Fitting a nanobody to a HEAT repeat protein

A binder for this site has to deal with several kinds of chemistry at once. Aromatic and aliphatic side chains lie close to charged ones, and the helices that carry them give way to a flexible chain end. Covering a nonpolar group releases water, but burying a polar one is costly unless it finds a new partner. The target is a HEAT repeat protein from Actinomycetes, possibly a single domain of it, and the binder is a 112-residue nanobody.

Target sequence: MSATPPDEHEQRAAVRRADSPDWSVRAAAGRQLAAAERLDEVAEVLGRLLLDPLDTAVTQETAVALLARKDTAGLRLVLLARSRAVETWTADEISAELYGDPDWLTPDGADRMTRQLRDLAAQDDDAGVRDEARRVLARLGISR

Starting nanobody: EVQLVESGGGLVQAGGSLRLSCVASGIVVDFKILAWYRQPPGNERDWVATILLDRSNSADSVKGRFTVSRDNAKNTLYLQMNSLEPEDTATYYCWDGSNRIWGQGTLVTVSS

The predicted pose of the binder on its target:
Amino acid sequence: MSATPPDEHEQRAAVRRADSPDWSVRAAAGRQLAAAERLDEVAEVLGRLLLDPLDTAVTQETAVALLARKDTAGLRLVLLARSRAVETWTADEISAELYGDPDWLTPDGADRMTRQLRDLAAQDDDAGVRDEARRVLARLGISR
Amino acid sequence: EVQLVESGGGLVQAGGSLRLSCVASGIVVDFKILAWYRQPPGNERDWVATILLDRSNSADSVKGRFTVSRDNAKNTLYLQMNSLEPEDTATYYCWDGSNRIWGQGTLVTVSS
């Protein structure tokens, strides 16, 4: 409950800010767009921000905001970006947010994360998403 | 076969301390979601604390009094319980969230 969804005008402005040369402006756009009601409308922009070529702070803040949604759609975008990360520092930052999520440290949060990962591993159309979901489960020793 | 065996329970006076141990066999406790739960007499099991890697969290009712920790070399999970209260009386269970396996439990009785 930490973010209010942007309206259509705010969403379009945030999409423009996602192309700013200033990393802090791009990171703020990531936080705002991650709160969108219809995440599919901004998924491509969020993917670029997760894979930001210039600053892992943009990657970090976008991933944190997507995971803070606590839904499968946000988790999926983070896993998709992890599957596509080319640079080691980008991949490591995304992994750090996946394993560092505080929800792993509560019963309800851990159960939700596990359920969402199992669903993505079994049913997502994208092979990269399925593979990354399986990798997280395997790393934590959780059977599929 | 995975087994979790708790020990360290007993009778203690209010204000006292106990340290519970949970020895795992058949698995490695490193990089797993491990937890302590407790079941007071006549009640359902309640979550006490969880540990993952070097991070932990605990229920509000025990925060500041109970500390969960892990020794990967000994394949053991610990629960340090300080400032014990009669309301802490329960059977304490080790839980492997990764394999969804419970230990057998160890009884802690806190007398007033």

All structures and outcomes here come from computer prediction, and real binding may differ. Numbering runs sequentially along each chain, with no antibody scheme. Each variant makes one swap in the reference, the best design so far.

At the start, binder F31 and I33 in CDR1 touch target R139, W104 and I142. Binder T50, R55 and N57 in CDR2 surround target L105, while binder L52 meets target W104 and L140. The framework's W47 rests on target P107, and CDR3 reaches target L140 and G141.

Our calculations indicate that S98G, in CDR3, is roughly neutral toward complex formation. The serine hydrogen-bonds to the backbone of target L140 and lies against G141, whereas glycine only brushes target G141, I142 and S143. That bond appears dispensable, or its loss is offset. The reference keeps S98.

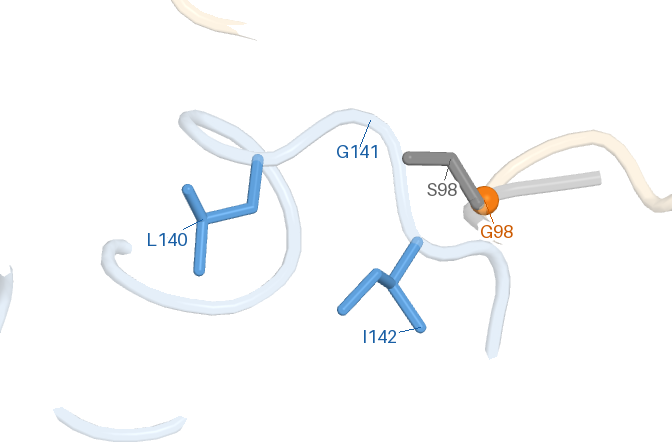
S98G with target L140, G141 and I142; in all close-ups the old side chain is gray, the new one orange and the target's residues blue. Throughout, dashed lines are the polar contacts of just the one model drawn; a bond that most other predictions lack is treated as absent in the text.

From what the model says, N99E, also in CDR3, likely enhances binding. Both side chains merely graze target G141, so the contacts do not explain the gain. An added negative charge might suit the arginines in this part of the target. E99 is carried forward in the new reference.

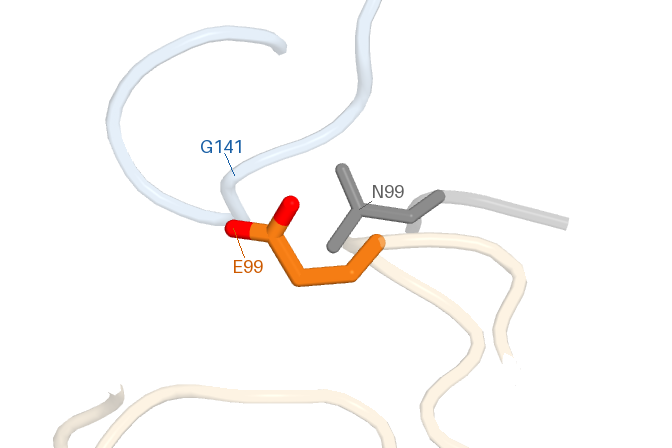
N99E with target G141.

With I51R in CDR2, predicted affinity drops sharply. The isoleucine hardly contacts target L105, and with arginine the model cannot place the binder reliably. This position commonly faces a nanobody's own core, so a long, charged side chain may disturb the loop's support.

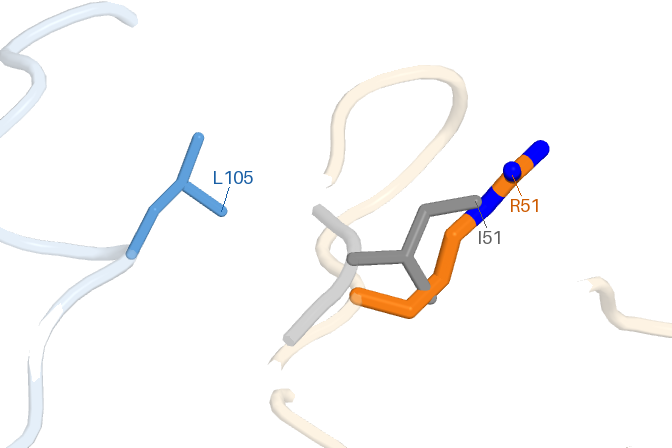
I51R with target L105.

Compared with the reference, the binder carrying N57Y in CDR2 shows a loss of predicted affinity. In the reference, the asparagine both touches target L105 and hydrogen-bonds to its backbone. Tyrosine keeps only the touch, and the binder shifts. Its F31 leaves target Y99, R139 and L140, its K32 and I33 move against L140, and K32 approaches the like charge of R139. The small amide probably helps hold the binder in register.

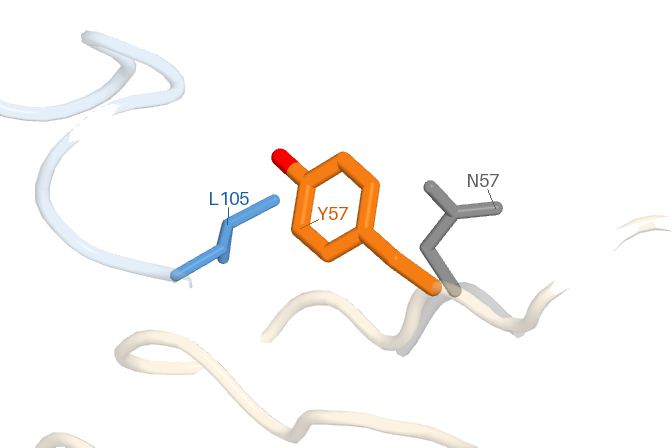
N57Y with target L105, the old binder laid onto the new pose.

The calculations indicate that S98L strongly disfavors complex formation. Leucine gives up the serine's bond to target L140, lies against target A110, T114 and I142, and bonds through the backbone with target R118. Binder E99 also gains a bond to the backbone of target S143. Since glycine loses the L140 bond harmlessly, the likelier trouble is bulk that rearranges CDR3, despite the new contacts.

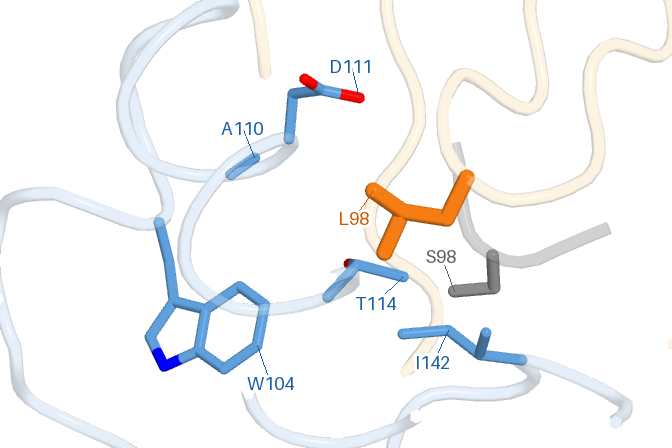
S98L with target W104, A110, D111, T114 and I142, the old binder laid onto the new pose.

According to the model, R55L in CDR2 likely diminishes binding greatly. In the reference, the arginine lies over target G100 and hydrogen-bonds to its backbone. Leucine is shorter and has no side-chain donor, and no dependable complex emerges. This suggests that the polar contact anchors the loop.

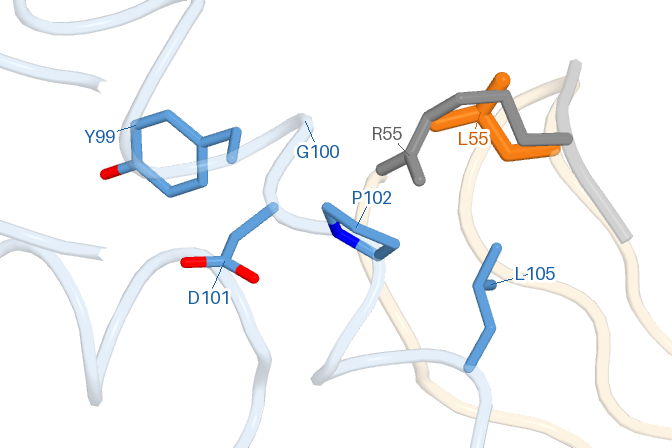
R55L with target Y99, G100, D101, P102 and L105.

With D30G in CDR1, affinity will probably decrease. The aspartate has no lasting contact with the target, and glycine just grazes target R139, so contacts say little here. The swap may loosen the loop or remove a distant attraction to that arginine.

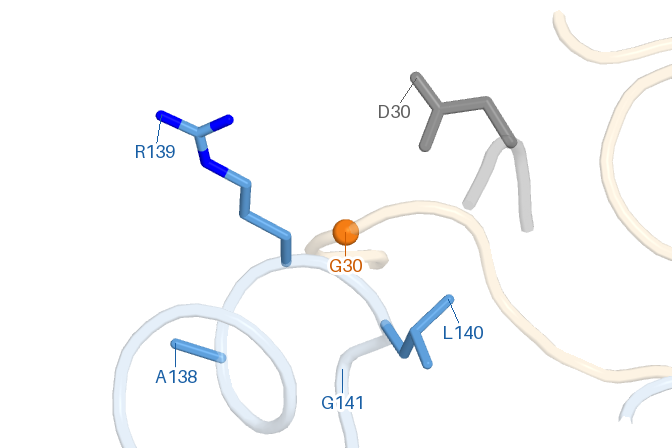
D30G with target A138, R139, L140 and G141, the old binder laid onto the new pose.

Relative to the reference, the binder with T50I in CDR2 has lower computed affinity. Both residues sit against target L105, and the variant even gains a salt bridge between binder R100 and target D111. Isoleucine may be too large here, or the threonine hydroxyl may matter. A nonpolar neighbor does not always call for a greasier partner.

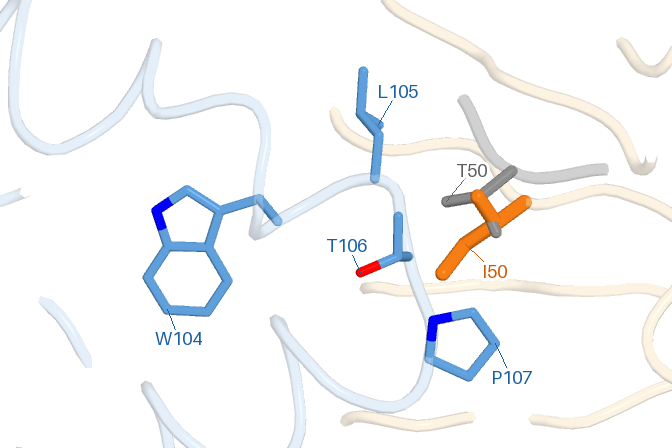
T50I with target W104, L105, T106 and P107.

Our calculations have L52S, in CDR2, heavily disfavoring complex formation. Leucine spans target W104 and L140, and with serine the model finds no convincing arrangement. A short, polar side chain presumably leaves this hydrophobic pair uncovered.

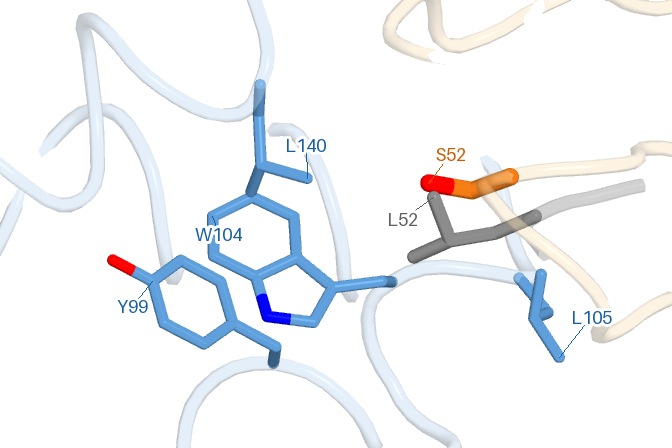
L52S with target Y99, W104, L105 and L140.

The model suggests that S56V, again in CDR2, weakens binding severely. Serine makes only glancing contact with target L105, and valine has no consistent contact at all. So small a change does not account for the penalty. The branched side chain may distort the backbone between binder R55 and N57.

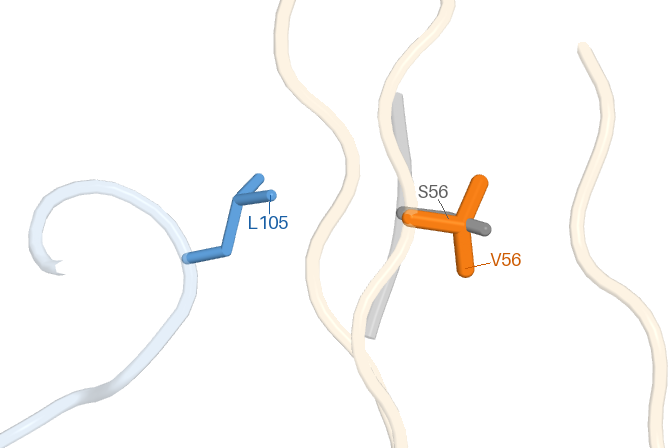
S56V with target L105.

Given I33D in CDR1, affinity is expected to fall steeply. The isoleucine rests on the ring of target W104, while the aspartate variant yields no trustworthy complex. A carboxylate there would have to shed water without an obvious positive partner, which plausibly explains the result.

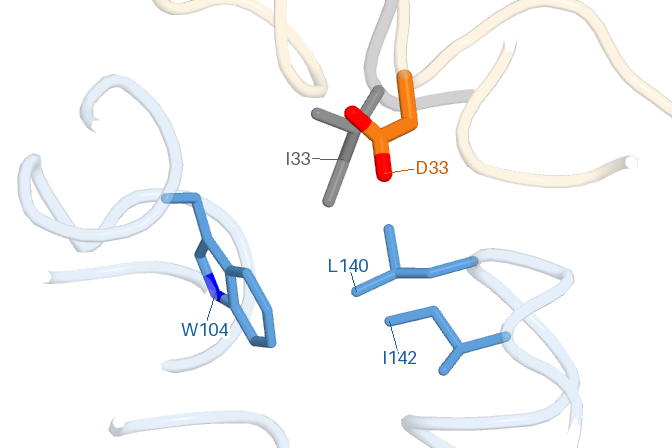
I33D with target W104, L140 and I142, the variant laid onto the earlier design's pose.

Against the reference, the binder carrying I51N loses predicted affinity. Asparagine skims target L105 just as isoleucine does. The penalty is milder than with arginine, and both results fit a position that supports CDR2 through hydrophobic packing within the binder.

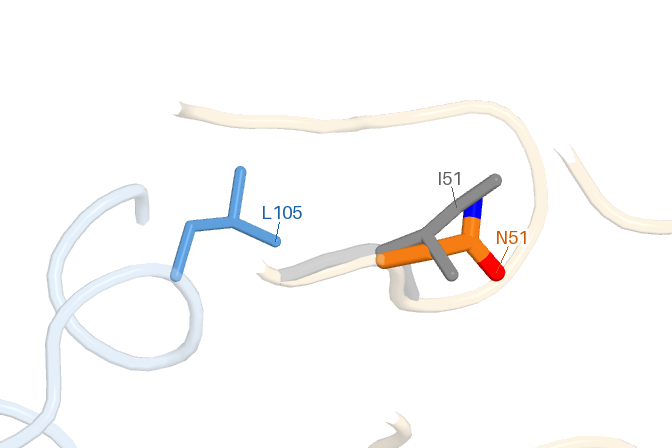
I51N with target L105.

By our calculations, T50R works strongly against complex formation. Arginine extends the threonine's contact with target L105 to T106 and P107, while binder S98 loses its bond to target L140. As with isoleucine, a larger residue fares worse, so crowding seems likely.

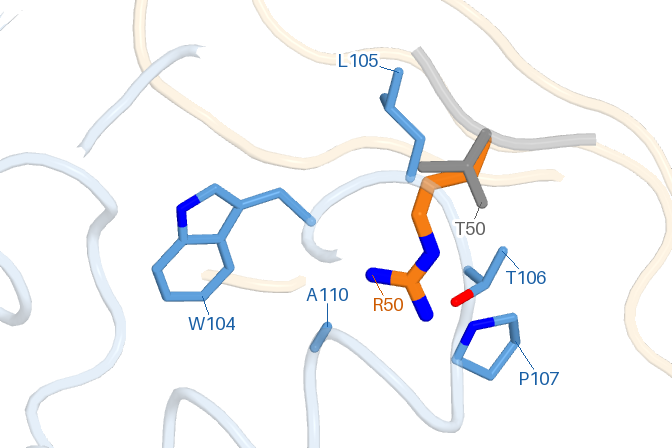
T50R with target W104, L105, T106, P107 and A110.

From the model, R55F likely weakens binding by a wide margin. As with leucine, no reliable placement is found. The phenyl ring offers a flat surface like that of arginine's tip, but it cannot donate a hydrogen bond to the backbone of target G100.

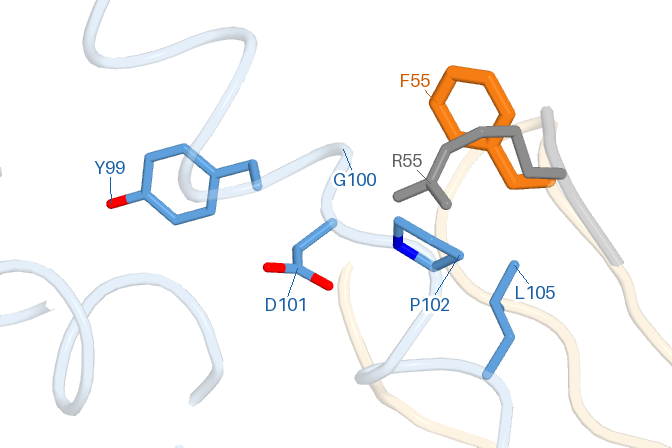
R55F with target Y99, G100, D101, P102 and L105.

With T50S, predicted affinity stays about the same. Serine preserves the contact with target L105, so the threonine methyl seems expendable. The two tolerated residues are both small and both carry a hydroxyl, and these variants cannot separate the two properties. The reference retains T50.

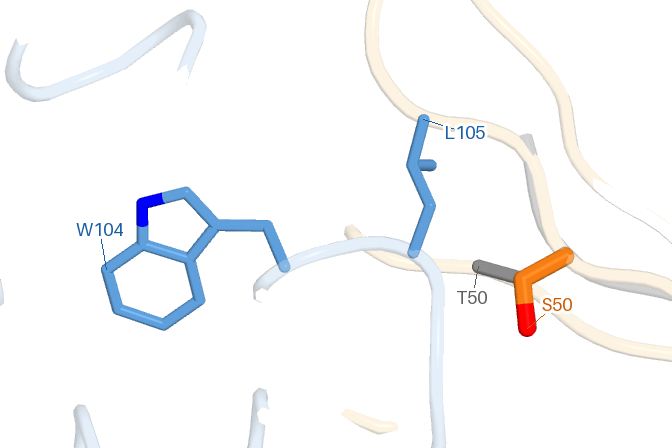
T50S with target W104 and L105.

Compared with the reference, the binder carrying G97H in CDR3 shows a gain in predicted affinity. Glycine has no persistent target contact, but histidine lies against target A110 and D111 and hydrogen-bonds to T114. Binder I33 now reaches target L140, and binder R100 forms a salt bridge with D111, although binder S98 loses its bond to L140. A polar ring seems well suited to this partly polar helix face. H97 joins E99 in the reference.

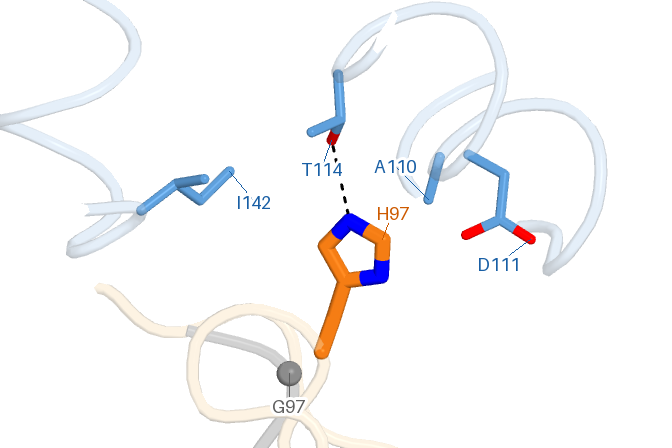
G97H with target A110, D111, T114 and I142.

The calculations indicate that R55W disfavors complex formation. Tryptophan covers target G100 and L105 but does not reproduce the arginine's bond to the G100 backbone. Its broad ring may compensate in part, though it is tested in a later reference than leucine and phenylalanine. All three replacements point to the value of arginine's long, hydrogen-bonding side chain.

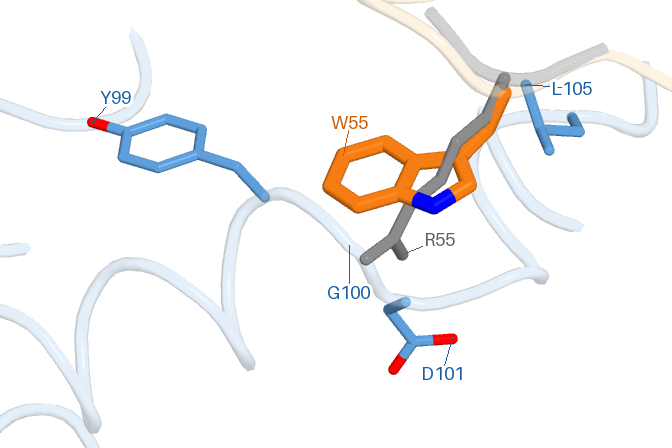
R55W with target Y99, G100, D101 and L105.

From what the model says, S98G, now made alongside H97 and E99, likely enhances binding. The serine in this reference only rests against target G141 and I142. Glycine forms backbone-to-backbone hydrogen bonds with target S143 and R144. Binder K32 gains a bond to the backbone of target G141, binder H97 reaches I142, and binder E99 bonds to S143. Removing the side chain probably lets CDR3 lie along the target's chain end. A swap that is neutral in one setting can thus help in another, and G98 is kept.

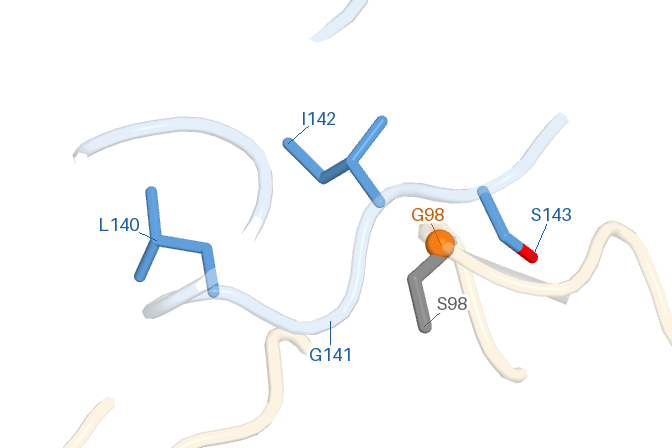
S98G with target L140, G141, I142 and S143.

The best design overall combines G97H, S98G and N99E, all in CDR3. It is predicted to bind far better than the starting nanobody, and its interface is modelled with confidence.

Final nanobody: EVQLVESGGGLVQAGGSLRLSCVASGIVVDFKILAWYRQPPGNERDWVATILLDRSNSADSVKGRFTVSRDNAKNTLYLQMNSLEPEDTATYYCWDHGERIWGQGTLVTVSS

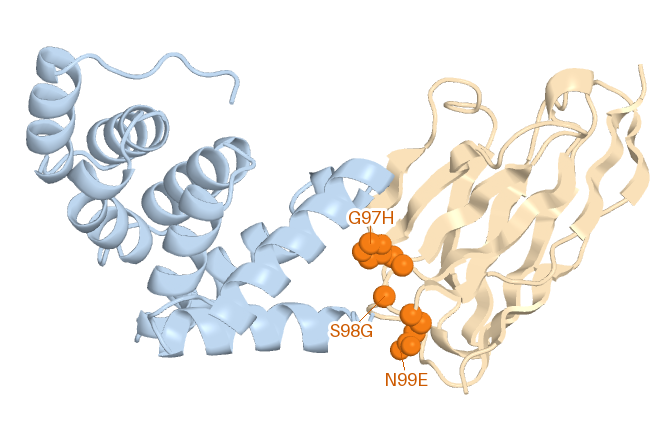
The whole final complex, with the target pale blue, the binder pale orange and the side chains that differ from the start as orange spheres.

The predictions favor a hydrophobic center held by well-placed polar contacts. Binder I33 and L52 supply aliphatic cover for target W104 and L140. Binder R55 and N57 need side chains able to hydrogen-bond to the backbone of target G100 and L105, and binder position 50 suits a small threonine or serine beside L105. Binder F31 and W47 add aromatic contacts, though neither is varied here.

In CDR3, the predictions favor histidine at 97 against target A110, D111 and T114, glycine at 98 for backbone pairing with target S143 and R144, and glutamate at 99 near S143. Binder R100 pairs with target D111, although it also sits near the like charge of target R118. The model argues against charged or small polar residues in the hydrophobic center, added bulk at binder positions 50, 57 and 98, and nonpolar replacements for binder R55. It also favors keeping binder D30, I51 and S56, which appear to matter despite having little contact with the target.